# Side-chain swaps in a nanobody against a cyanobacterial DUF4258 protein

The surface this nanobody covers consists of the end of a helix, the loop that follows it, and neighbouring strand and loop residues. It belongs to a DUF4258 domain-containing protein from Cyanophyceae. All structures and outcomes here come from prediction, and none from experiment.

Target sequence: MNSAEKSALIVELAQLGIKHTPEKIVKIAKQADGKIVFLEEGNSDSGLQHILKEHSLEFADQGIKQNQIPDVIITALTEGKMIGYQGRKKTRIIYEVNFNGKTHYIALTVSDNGYIVGANPRTYP

Starting nanobody: QVQLQESGGGLVQPGGSLRLSCAASGSTFSNNNFGWYRQPPGKQREWVATIYDSGGTIYADSVKGRFAISRDNAKNTVYLQMNDLKPEDTAVYYCNAADFIANSWGQGTQVTVSS

Folding the sequences together gives this model.
């Protein structure tokens, strides 16, 4: 995605009245149904900082470098298949995604407004 | 949630100016993004401008260079300075506050630009 495409999606977030911090958006994309999903730098409780704090070693064990984590998350949400739920409350959706020539399973929590709250890799579907 | 009250609307001649105010109360003002939206007669509500919690601003193309959004965190107030007003700016203007959970909307204030 080029910077003009990223900027246009950020303007759409503003138009929709969606809370965001433009300078802290790491990745942003539109899903096939038109929903905008976005990953911010975040904090210890949500977003990229949270994901790195909780799961960076698990991603690395699966061959996903820390600087690739934003890419695999966006690829899962835009190109992956929804195959199930993680947790009793079904708060995380499990995506099957091909990334760097390998199949991965990524569980993602995305808020109703498209903010990416959390992500963890899985070794199985 | 944030409670919002707009004021400053009125009747103005083309080329004139108005300043809209949006007084906010309730949750922490500084953590919200704020926006101005307007609903022209018989049309859907449209976005006008956004001010971020950082103070950064963005504008719809139709108002760039004529409108300025600002915020005063000490007074918990957001402003829209509208200059060089045109008949097509006639609308009910709404203030919006966005936080992580929800949007809050004001009641609106009427702006009429007419000879």
């Amino acid at each position: 995605m080029n910077s003009a495409e990223k900027s246009a999606l950020i303007v759409e977030l503003a138009q929709l009245g969606i809370k965001h911090t433009p300078e802290k958006i790491v990745k942003i994309a539109k899903q096939a149904d038109g929903k905008i999903v976005f990953l911010e730098e975040g904090n210890s409780d949500s977003g990229l900082q949270h994901i790195l704090k909780e799961h960076s070693l698990e991603f690395a064990d699966q061959g996903i470098k820390q600087n690739q984590i934003p890419d695999v998350i966006i690829t899962a949400l835009t190109e992956g298949k929804m195959i199930g739920y993680q947790g009793r409350k079904k708060t995380r959706i499990i995506y099957e995604v091909n990334f760097n020539g390998k199949t991965h399973y990524i569980a993602l929590t995305v808020s109703d407004n498209g903010y990416i709250v959390g992500a963890n890799p899985r070794t199985y579907p | 949630q944030v409670q919002l009250q707009e004021s400053g609307g009125g009747l103005v001649q083309p080329g004139g100016s108005l300043r809209l105010s949006c007084a906010a109360s309730g949750s922490t003002f500084s953590n919200n993004n704020f926006g101005w939206y307007r609903q022209p007669p018989g049309k859907q509500r449209e976005w006008v401008a956004t001010i971020y919690d950082s103070g950064g601003t963005i504008y719809a193309d139709s108002v760039k260079g004529r409108f300025a959004i600002s915020r005063d965190n000490a007074k918990n107030t957001v402003y829209l300075q509208m200059n060089d007003l045109k008949p097509e700016d006639t609308a009910v203007y709404y203030c919006n506050a966005a936080d992580f959970i929800a949007n809050s909307w004001g009641q609106g204030t009427q702006v009429t630009v007419s000879s």

At the start, target Lys19 forms a salt bridge with binder Asp53, a hydrogen bond with the backbone of Asn31, and a packing contact with Ala98. Binder Asn33 hydrogen-bonds to the backbone of target His20, while Tyr52 lies against target His20 and Pro22. From the framework, Tyr37 bonds to the backbone of target Ala14 and Gly17, and Trp47 covers target Val11, Ala14 and Gln15. In CDR3, Phe100 rests on target Tyr115.

Each variant is built on the best design so far, the current lead, and compared with it. Swapped residues are always the binder's, and numbering is sequential along each chain, with no antibody scheme.

## Thr50→Ser/Ala98→Met

Thr50 in CDR2 grazes target Ala14, and Ala98 in CDR3 sits against target Lys19. With both swapped, predicted affinity falls sharply. The nanobody cannot be placed reliably, so there are no new contacts to read. Methionine may be too long for alanine's space, though the serine could also contribute.

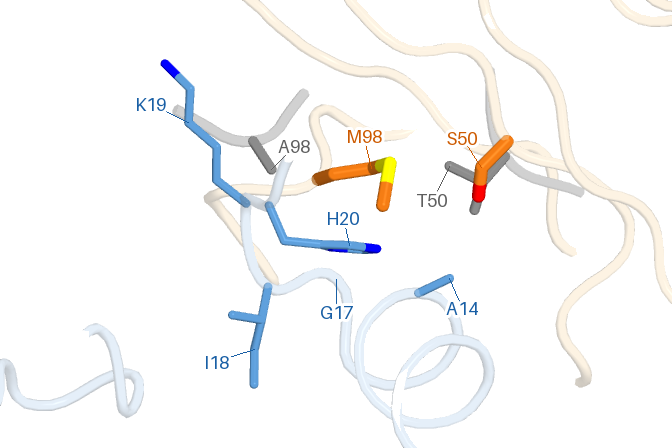
Thr50→Ser/Ala98→Met, with old side chains in gray, new ones in orange, and target residues, including Ala14 and Lys19, in blue. The close-ups each come from a single predicted structure, whose polar contacts are dashed; some don't hold up in repeat predictions, and the text doesn't count them.

## Asn31→Trp/Ala98→Trp

Both original residues meet target Lys19, Asn31 of CDR1 through its backbone and Ala98 by packing. Predicted binding is much weaker, and no trustworthy complex emerges. Two indole rings could crowd the target loop, but their effects cannot be separated.

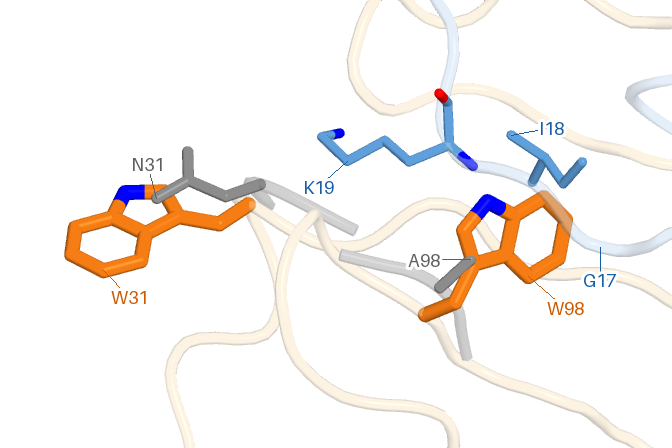
Asn31→Trp/Ala98→Trp beside target Gly17, Ile18 and Lys19.

## Tyr52→Thr/Asn96→Lys

Tyr52 in CDR2 hydrogen-bonds to target His20 and lies against it and Pro22, while Asn96 in CDR3 just reaches target Gly17. This pair is expected to hurt badly. The binding geometry becomes uncertain. Losing the aromatic ring is one plausible cause, and adding a long, positive side chain near the target loop is another.

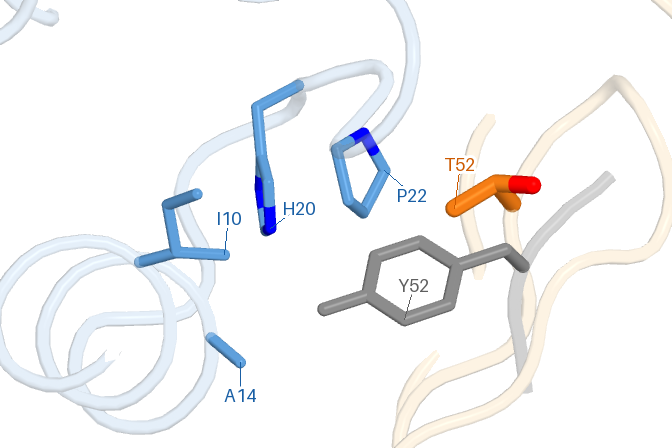
Tyr52→Thr with target Ala14, His20 and Pro22.

## Asn96→Thr

Here Asn96, with its marginal contact to target Gly17, changes alone. Predicted affinity is lower. Threonine makes no consistent contact with the target, and so small a difference hardly explains the result. Its branched side chain might disturb the base of CDR3.

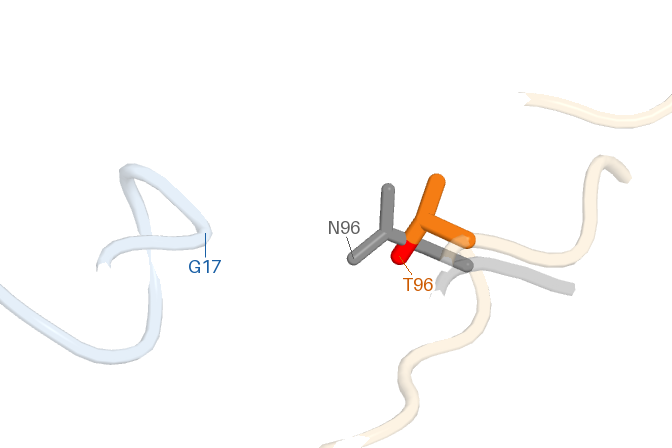
Asn96→Thr near target Gly17.

## Phe100→Trp

Phe100 leans on target Tyr115, and this swap enlarges its ring system. Predicted affinity is essentially unchanged, so phenylalanine stays. Tryptophan keeps the Tyr115 contact and also reaches target Lys19. The site appears to have room for a larger ring without rewarding size alone.

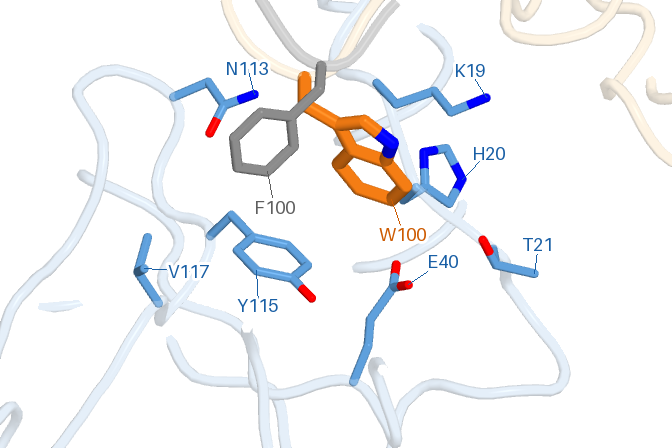
Phe100→Trp among target Lys19, Thr21, Glu40 and Tyr115.

## Asp53→Ser/Ala98→Val

Asp53 in CDR2 pairs with the charge of target Lys19, and Ala98 nestles against the same residue. Predicted affinity falls steeply, leaving no dependable model of the complex. Serine cannot form a salt bridge, and valine adds bulk. All three enlargements of Ala98 have fared badly, which suggests tight space, but each came with a second swap.

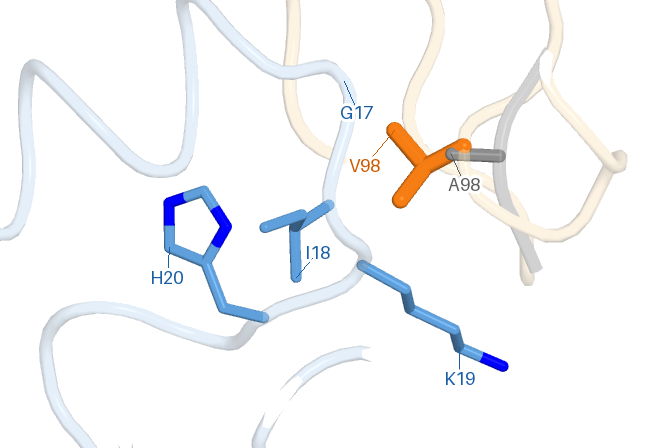
Ala98→Val next to the target loop from Gly17 to His20.

## Asp53→Phe/Ile58→Leu

Asp53 supplies the salt bridge to target Lys19, while Ile58, also in CDR2, brushes target Ala14. The variant has far lower predicted affinity. Leu58 settles against target Val11, but Phe53 only skims target Thr21. The lost charge pair is the likelier cause, although neither swap is tested alone.

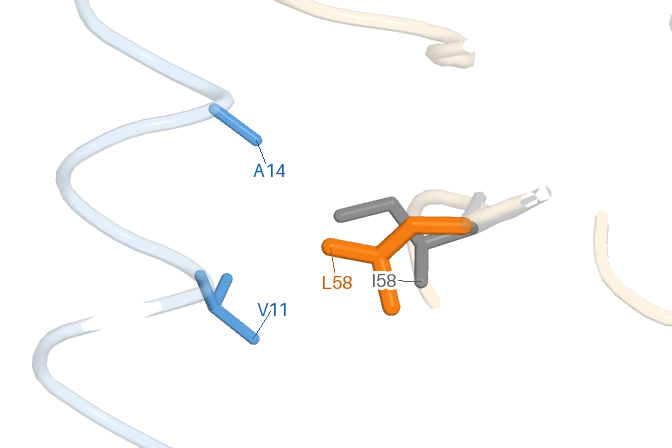
Ile58→Leu with target Val11 and Ala14.

## Asn33→Asp

Asn33 in CDR1 hydrogen-bonds to the backbone of target His20. With aspartate, predicted binding is about the same, and the starting design remains the current lead. Asp33 keeps that bond and adds both packing and a salt bridge with target Lys19. The cost of stripping water from a carboxylate may cancel the gain.

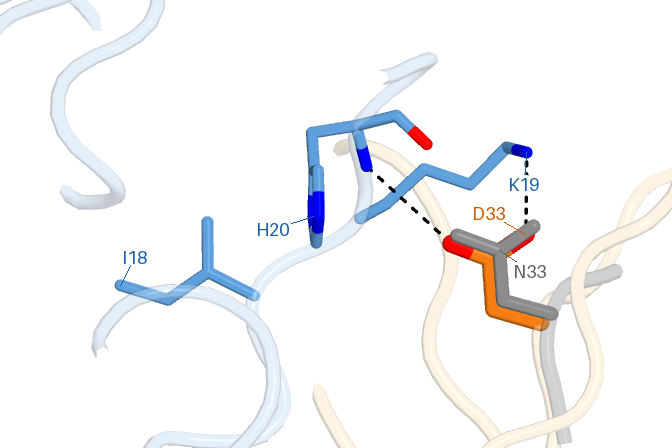
Asn33→Asp beside target Ile18, Lys19 and His20.

## Asp53→Glu

Asp53, the salt-bridge partner of target Lys19, is lengthened by one methylene. Predicted affinity rises, and this variant becomes the current lead. Glu53 makes the same salt bridge, so the contacts alone do not explain the gain. A longer, more flexible side chain may meet the lysine with less strain.

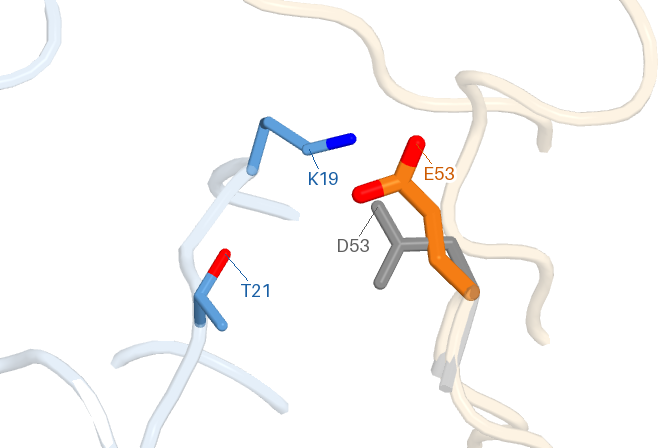
Asp53→Glu with target Lys19 and Thr21.

## Phe100→Tyr

Phe100, resting on target Tyr115, receives a hydroxyl. Predicted binding is stronger, and Tyr100 joins Glu53 in the current lead. The tyrosine lies against target Lys19, Glu40 and Tyr115 and hydrogen-bonds to Thr21 and Glu40. Since tryptophan made no real difference, the likely advantage is a polar tip positioned to reach polar partners.

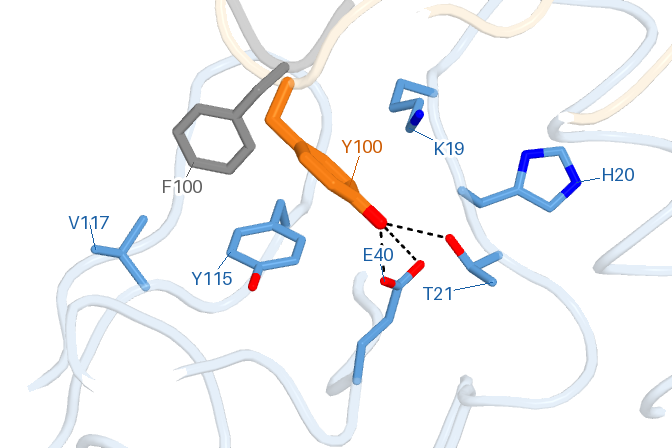
Phe100→Tyr among target Lys19, Thr21, Glu40 and Tyr115.

## Ala102→Ser

Ala102 in CDR3 has no lasting contact with the target. Predicted affinity holds roughly level, and the swap is not kept. Serine finds no partner either, probably because this position lies away from the interface.

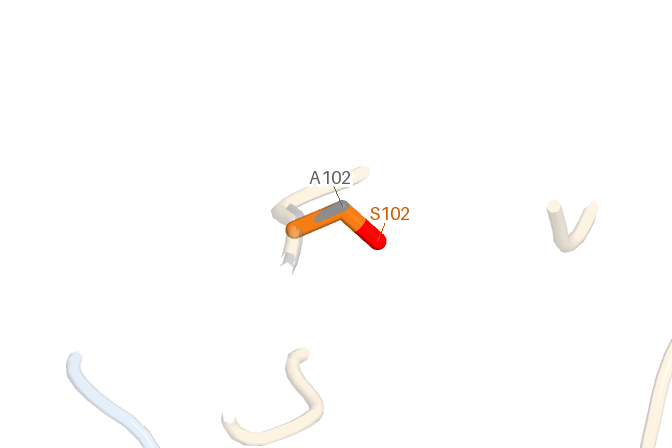
Ala102→Ser, with no target residue near enough to be drawn.

## Ser54→Tyr/Asp99→Tyr

Ser54 in CDR2 lightly touches target Glu23, as Asp99 in CDR3 does target Lys19. Together the swaps are expected to hurt greatly. Tyr54 lies against Glu23, and the backbone of Tyr99 bonds to target Asn113, additions that do not account for the drop. Removing a negative charge near Lys19 or reshaping CDR3 could be responsible.

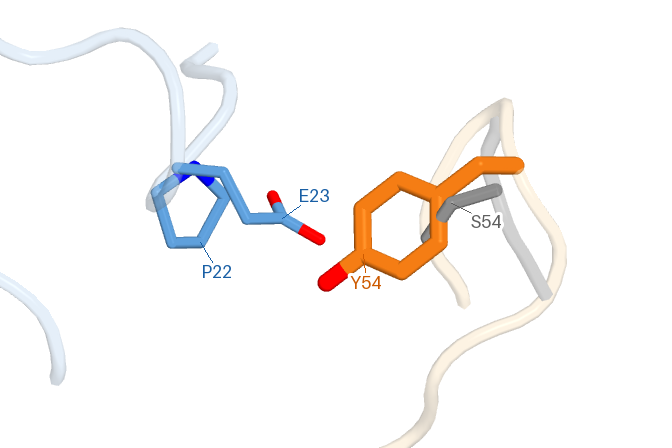
Ser54→Tyr beside target Pro22 and Glu23.

## Asn32→Tyr/Tyr100→Val

Asn32 in CDR1 grazes target Lys19. Tyr100 contacts target Lys19 and Tyr115 and bonds to Thr21 and Glu40. Predicted affinity falls with this pair.

Tyr32 has no stable partner, and Val100 offers only a backbone hydrogen bond to target Asn113. Elsewhere, binder Tyr37 gains a bond to the backbone of target Gln15, and Glu53 presses against target Lys19. These gains probably cannot replace the contacts of Tyr100, though Tyr32 may share the blame.

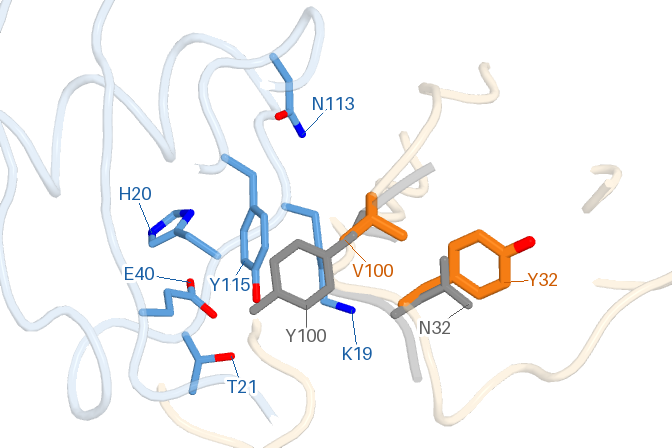
Asn32→Tyr/Tyr100→Val with target Lys19, Glu40, Asn113 and Tyr115.

## Thr50→Ile/Tyr100→Ser

Thr50 is in slight contact with target Ala14, while Tyr100 spans target Lys19, Thr21, Glu40 and Tyr115. Predicted binding is far weaker, with no reliable placement of the nanobody. Serine has a hydroxyl but presumably cannot carry it as far as tyrosine does. The bulkier residue at position 50 may add to the damage.

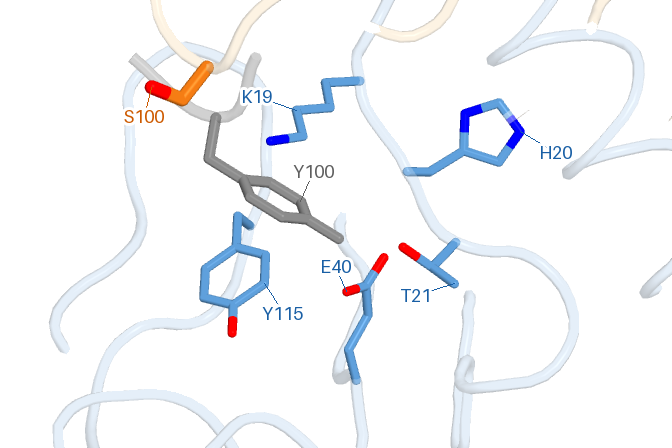
Tyr100→Ser among target Lys19, Thr21, Glu40 and Tyr115.

## Tyr52→Ser

Tyr52 covers target His20 and Pro22 and hydrogen-bonds to the histidine. After this single swap, predicted affinity is much lower. Ser52 scarcely reaches His20, although binder Tyr100 picks up contact with target Phe38 and a backbone bond to target Ser111. Histidine and proline both offer ring surfaces that suit an aromatic neighbour, and losing that fit could also explain the earlier variant containing Thr52.

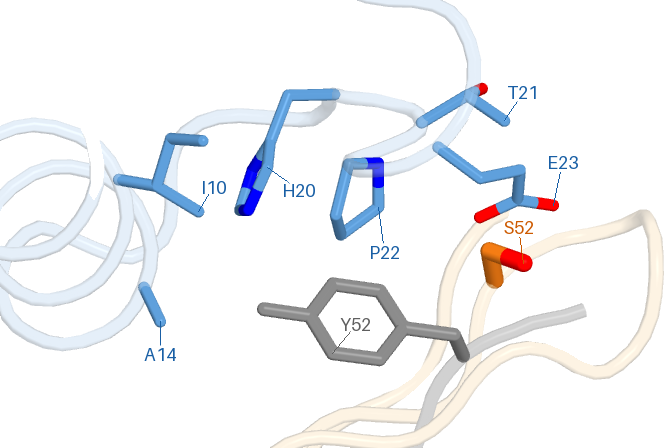
Tyr52→Ser with target His20, Thr21 and Pro22.

## Asn33→Tyr

In the current lead, Asn33 lies against target Lys19 and bonds to the backbone of target His20. The swap is expected to hurt. Tyr33 touches target Ile18, Lys19 and His20 but loses the hydrogen bond.

Other binder residues change partners too. Asn31 loses its backbone bond to target Lys19, Trp47 leaves target Val11, and Ile58 leaves target Ala14. Meanwhile Tyr100 gains target Phe38 and Ser111, and Asn103 bonds to target Asn113. Since the similarly sized aspartate kept the His20 bond and was tolerated, position 33 seems to suit a compact polar group.

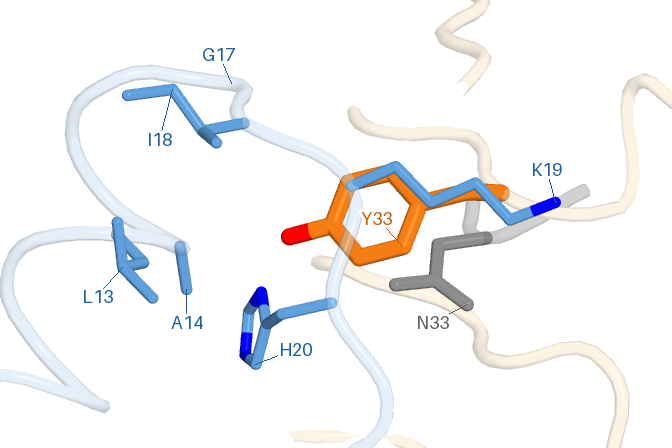
Asn33→Tyr beside target Ile18, Lys19 and His20.

## Ile101→Phe/Asn103→Arg

In CDR3, Ile101 has no persistent target contact, and Asn103 hydrogen-bonds to the backbone of target Gly17. Predicted affinity is higher, and both swaps enter the current lead.

Phe101 rests on target Ser111 and Val117. Arg103 runs along target Gly17 and Ile18, bonding to target Asn113 and the backbone of Leu16. Binder Tyr100 adds contact with target Phe38 and a backbone bond to Ser111, while Trp47 and Ile58 lose their packing with target Val11 and Ala14, respectively. The phenyl ring probably buries strand surface, and arginine's reach lets it link two target segments. Either swap or both could produce the gain.

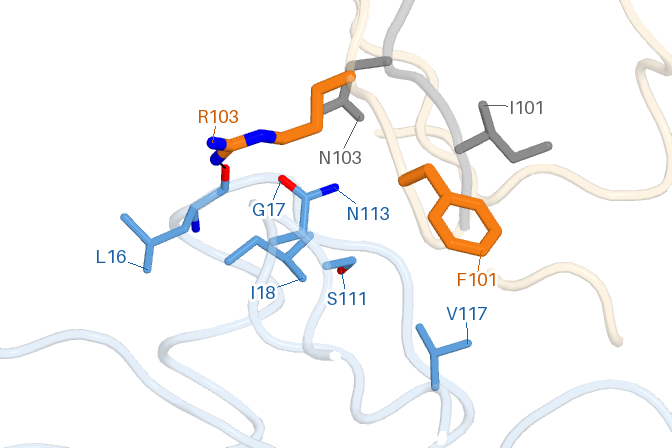
Ile101→Phe/Asn103→Arg with target Leu16, Gly17, Ile18, Ser111, Asn113 and Val117.

## Tyr100→Gly

Tyr100 now touches target Lys19, Phe38, Glu40 and Tyr115, bonds to Thr21 and Glu40, and reaches Ser111 through its backbone. Without the side chain, predicted affinity falls a long way. Gly100 only brushes target Lys19 and Asn113.

Binder Phe101 also loses target Val117, Arg103 loses target Ile18, and Trp47 loses target Ala14. New contacts from Tyr37 to the backbone of target Gln15 and from Thr50 to target Ala14 do not compensate. The tyrosine likely steadies its CDR3 neighbours, which flexible glycine would do poorly.

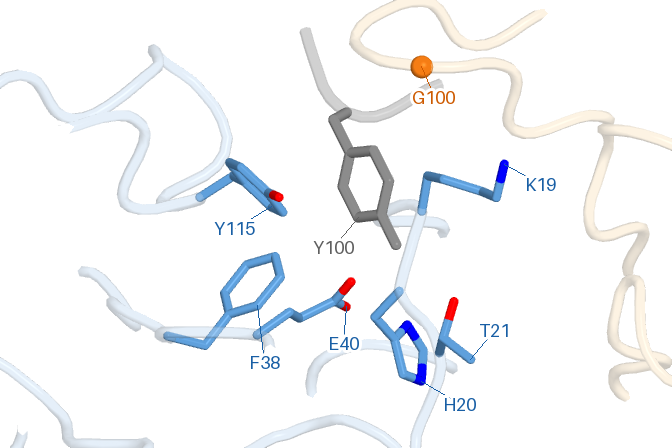
Tyr100→Gly among target Lys19, Thr21, Phe38, Glu40 and Tyr115.

## Phe101→Asn/Arg103→Trp

Phe101 covers target Ser111 and Val117, and Arg103 connects target Leu16, Gly17 and Ile18 with Asn113. Predicted binding is very much weaker. Asn101 has no regular partner, Trp103 merely grazes Asn113, and binder Tyr100 loses its contacts with target Phe38 and Ser111. Those contacts arrived with Phe101 and Arg103, suggesting that this stretch of CDR3 seats as a unit, though the two swaps again cannot be separated.

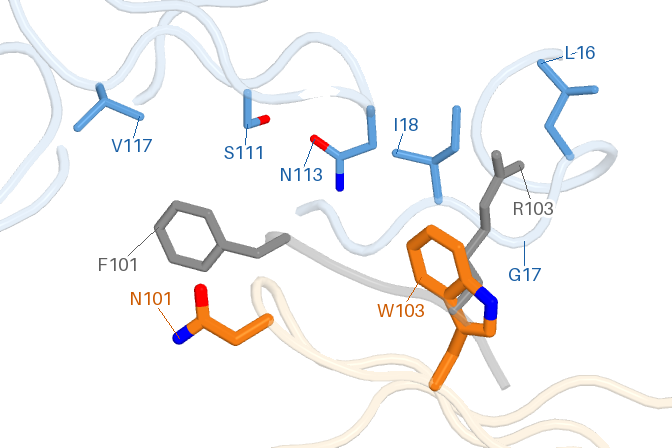
Phe101→Asn/Arg103→Trp with target Leu16, Ile18, Ser111, Asn113 and Val117.

## Asp53→Glu/Phe100→Tyr/Ile101→Phe/Asn103→Arg

The best design overall carries these four swaps. Its predicted affinity is far higher than that of the starting nanobody, and its interface is modelled with confidence.

Final nanobody: QVQLQESGGGLVQPGGSLRLSCAASGSTFSNNNFGWYRQPPGKQREWVATIYESGGTIYADSVKGRFAISRDNAKNTVYLQMNDLKPEDTAVYYCNAADYFARSWGQGTQVTVSS

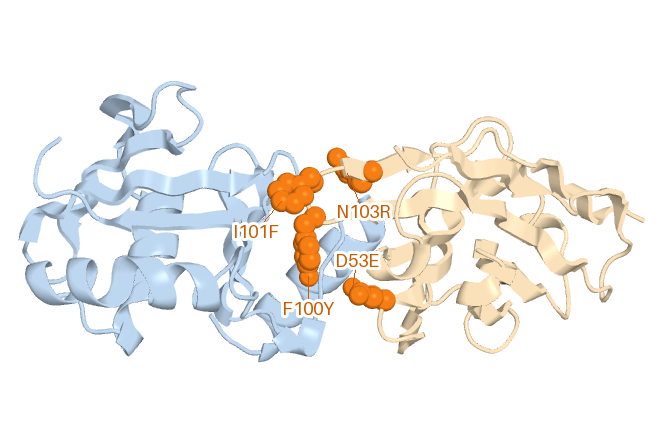
The whole final complex, with the target in pale blue, the binder in pale orange, and side chains that differ from the start as orange spheres.

## What this target wants from a binder

Around target Lys19, His20 and Pro22, the predictions favor an acid at binder position 53, with glutamate ahead of aspartate, along with tyrosine at 52 and a compact hydrogen-bonding residue at 33. Framework Tyr37 and Trp47 cover the end of the target helix, but neither was varied.

In CDR3, they favor tyrosine at 100, whose ring provides packing while its hydroxyl can reach target Thr21 and Glu40. Phenylalanine at 101 and arginine at 103 are favored as a pair, extending the interface across target Ser111, Asn113 and Val117.

The predictions argue against shrinking binder Tyr52 or Tyr100, and against tyrosine at 33 or threonine at 96. Removing the acid at 53 and enlarging Ala98 also look risky, though that evidence comes only from paired swaps. Extra contacts alone are a poor guide, since Trp100 and Asp33 both add some without raising predicted affinity.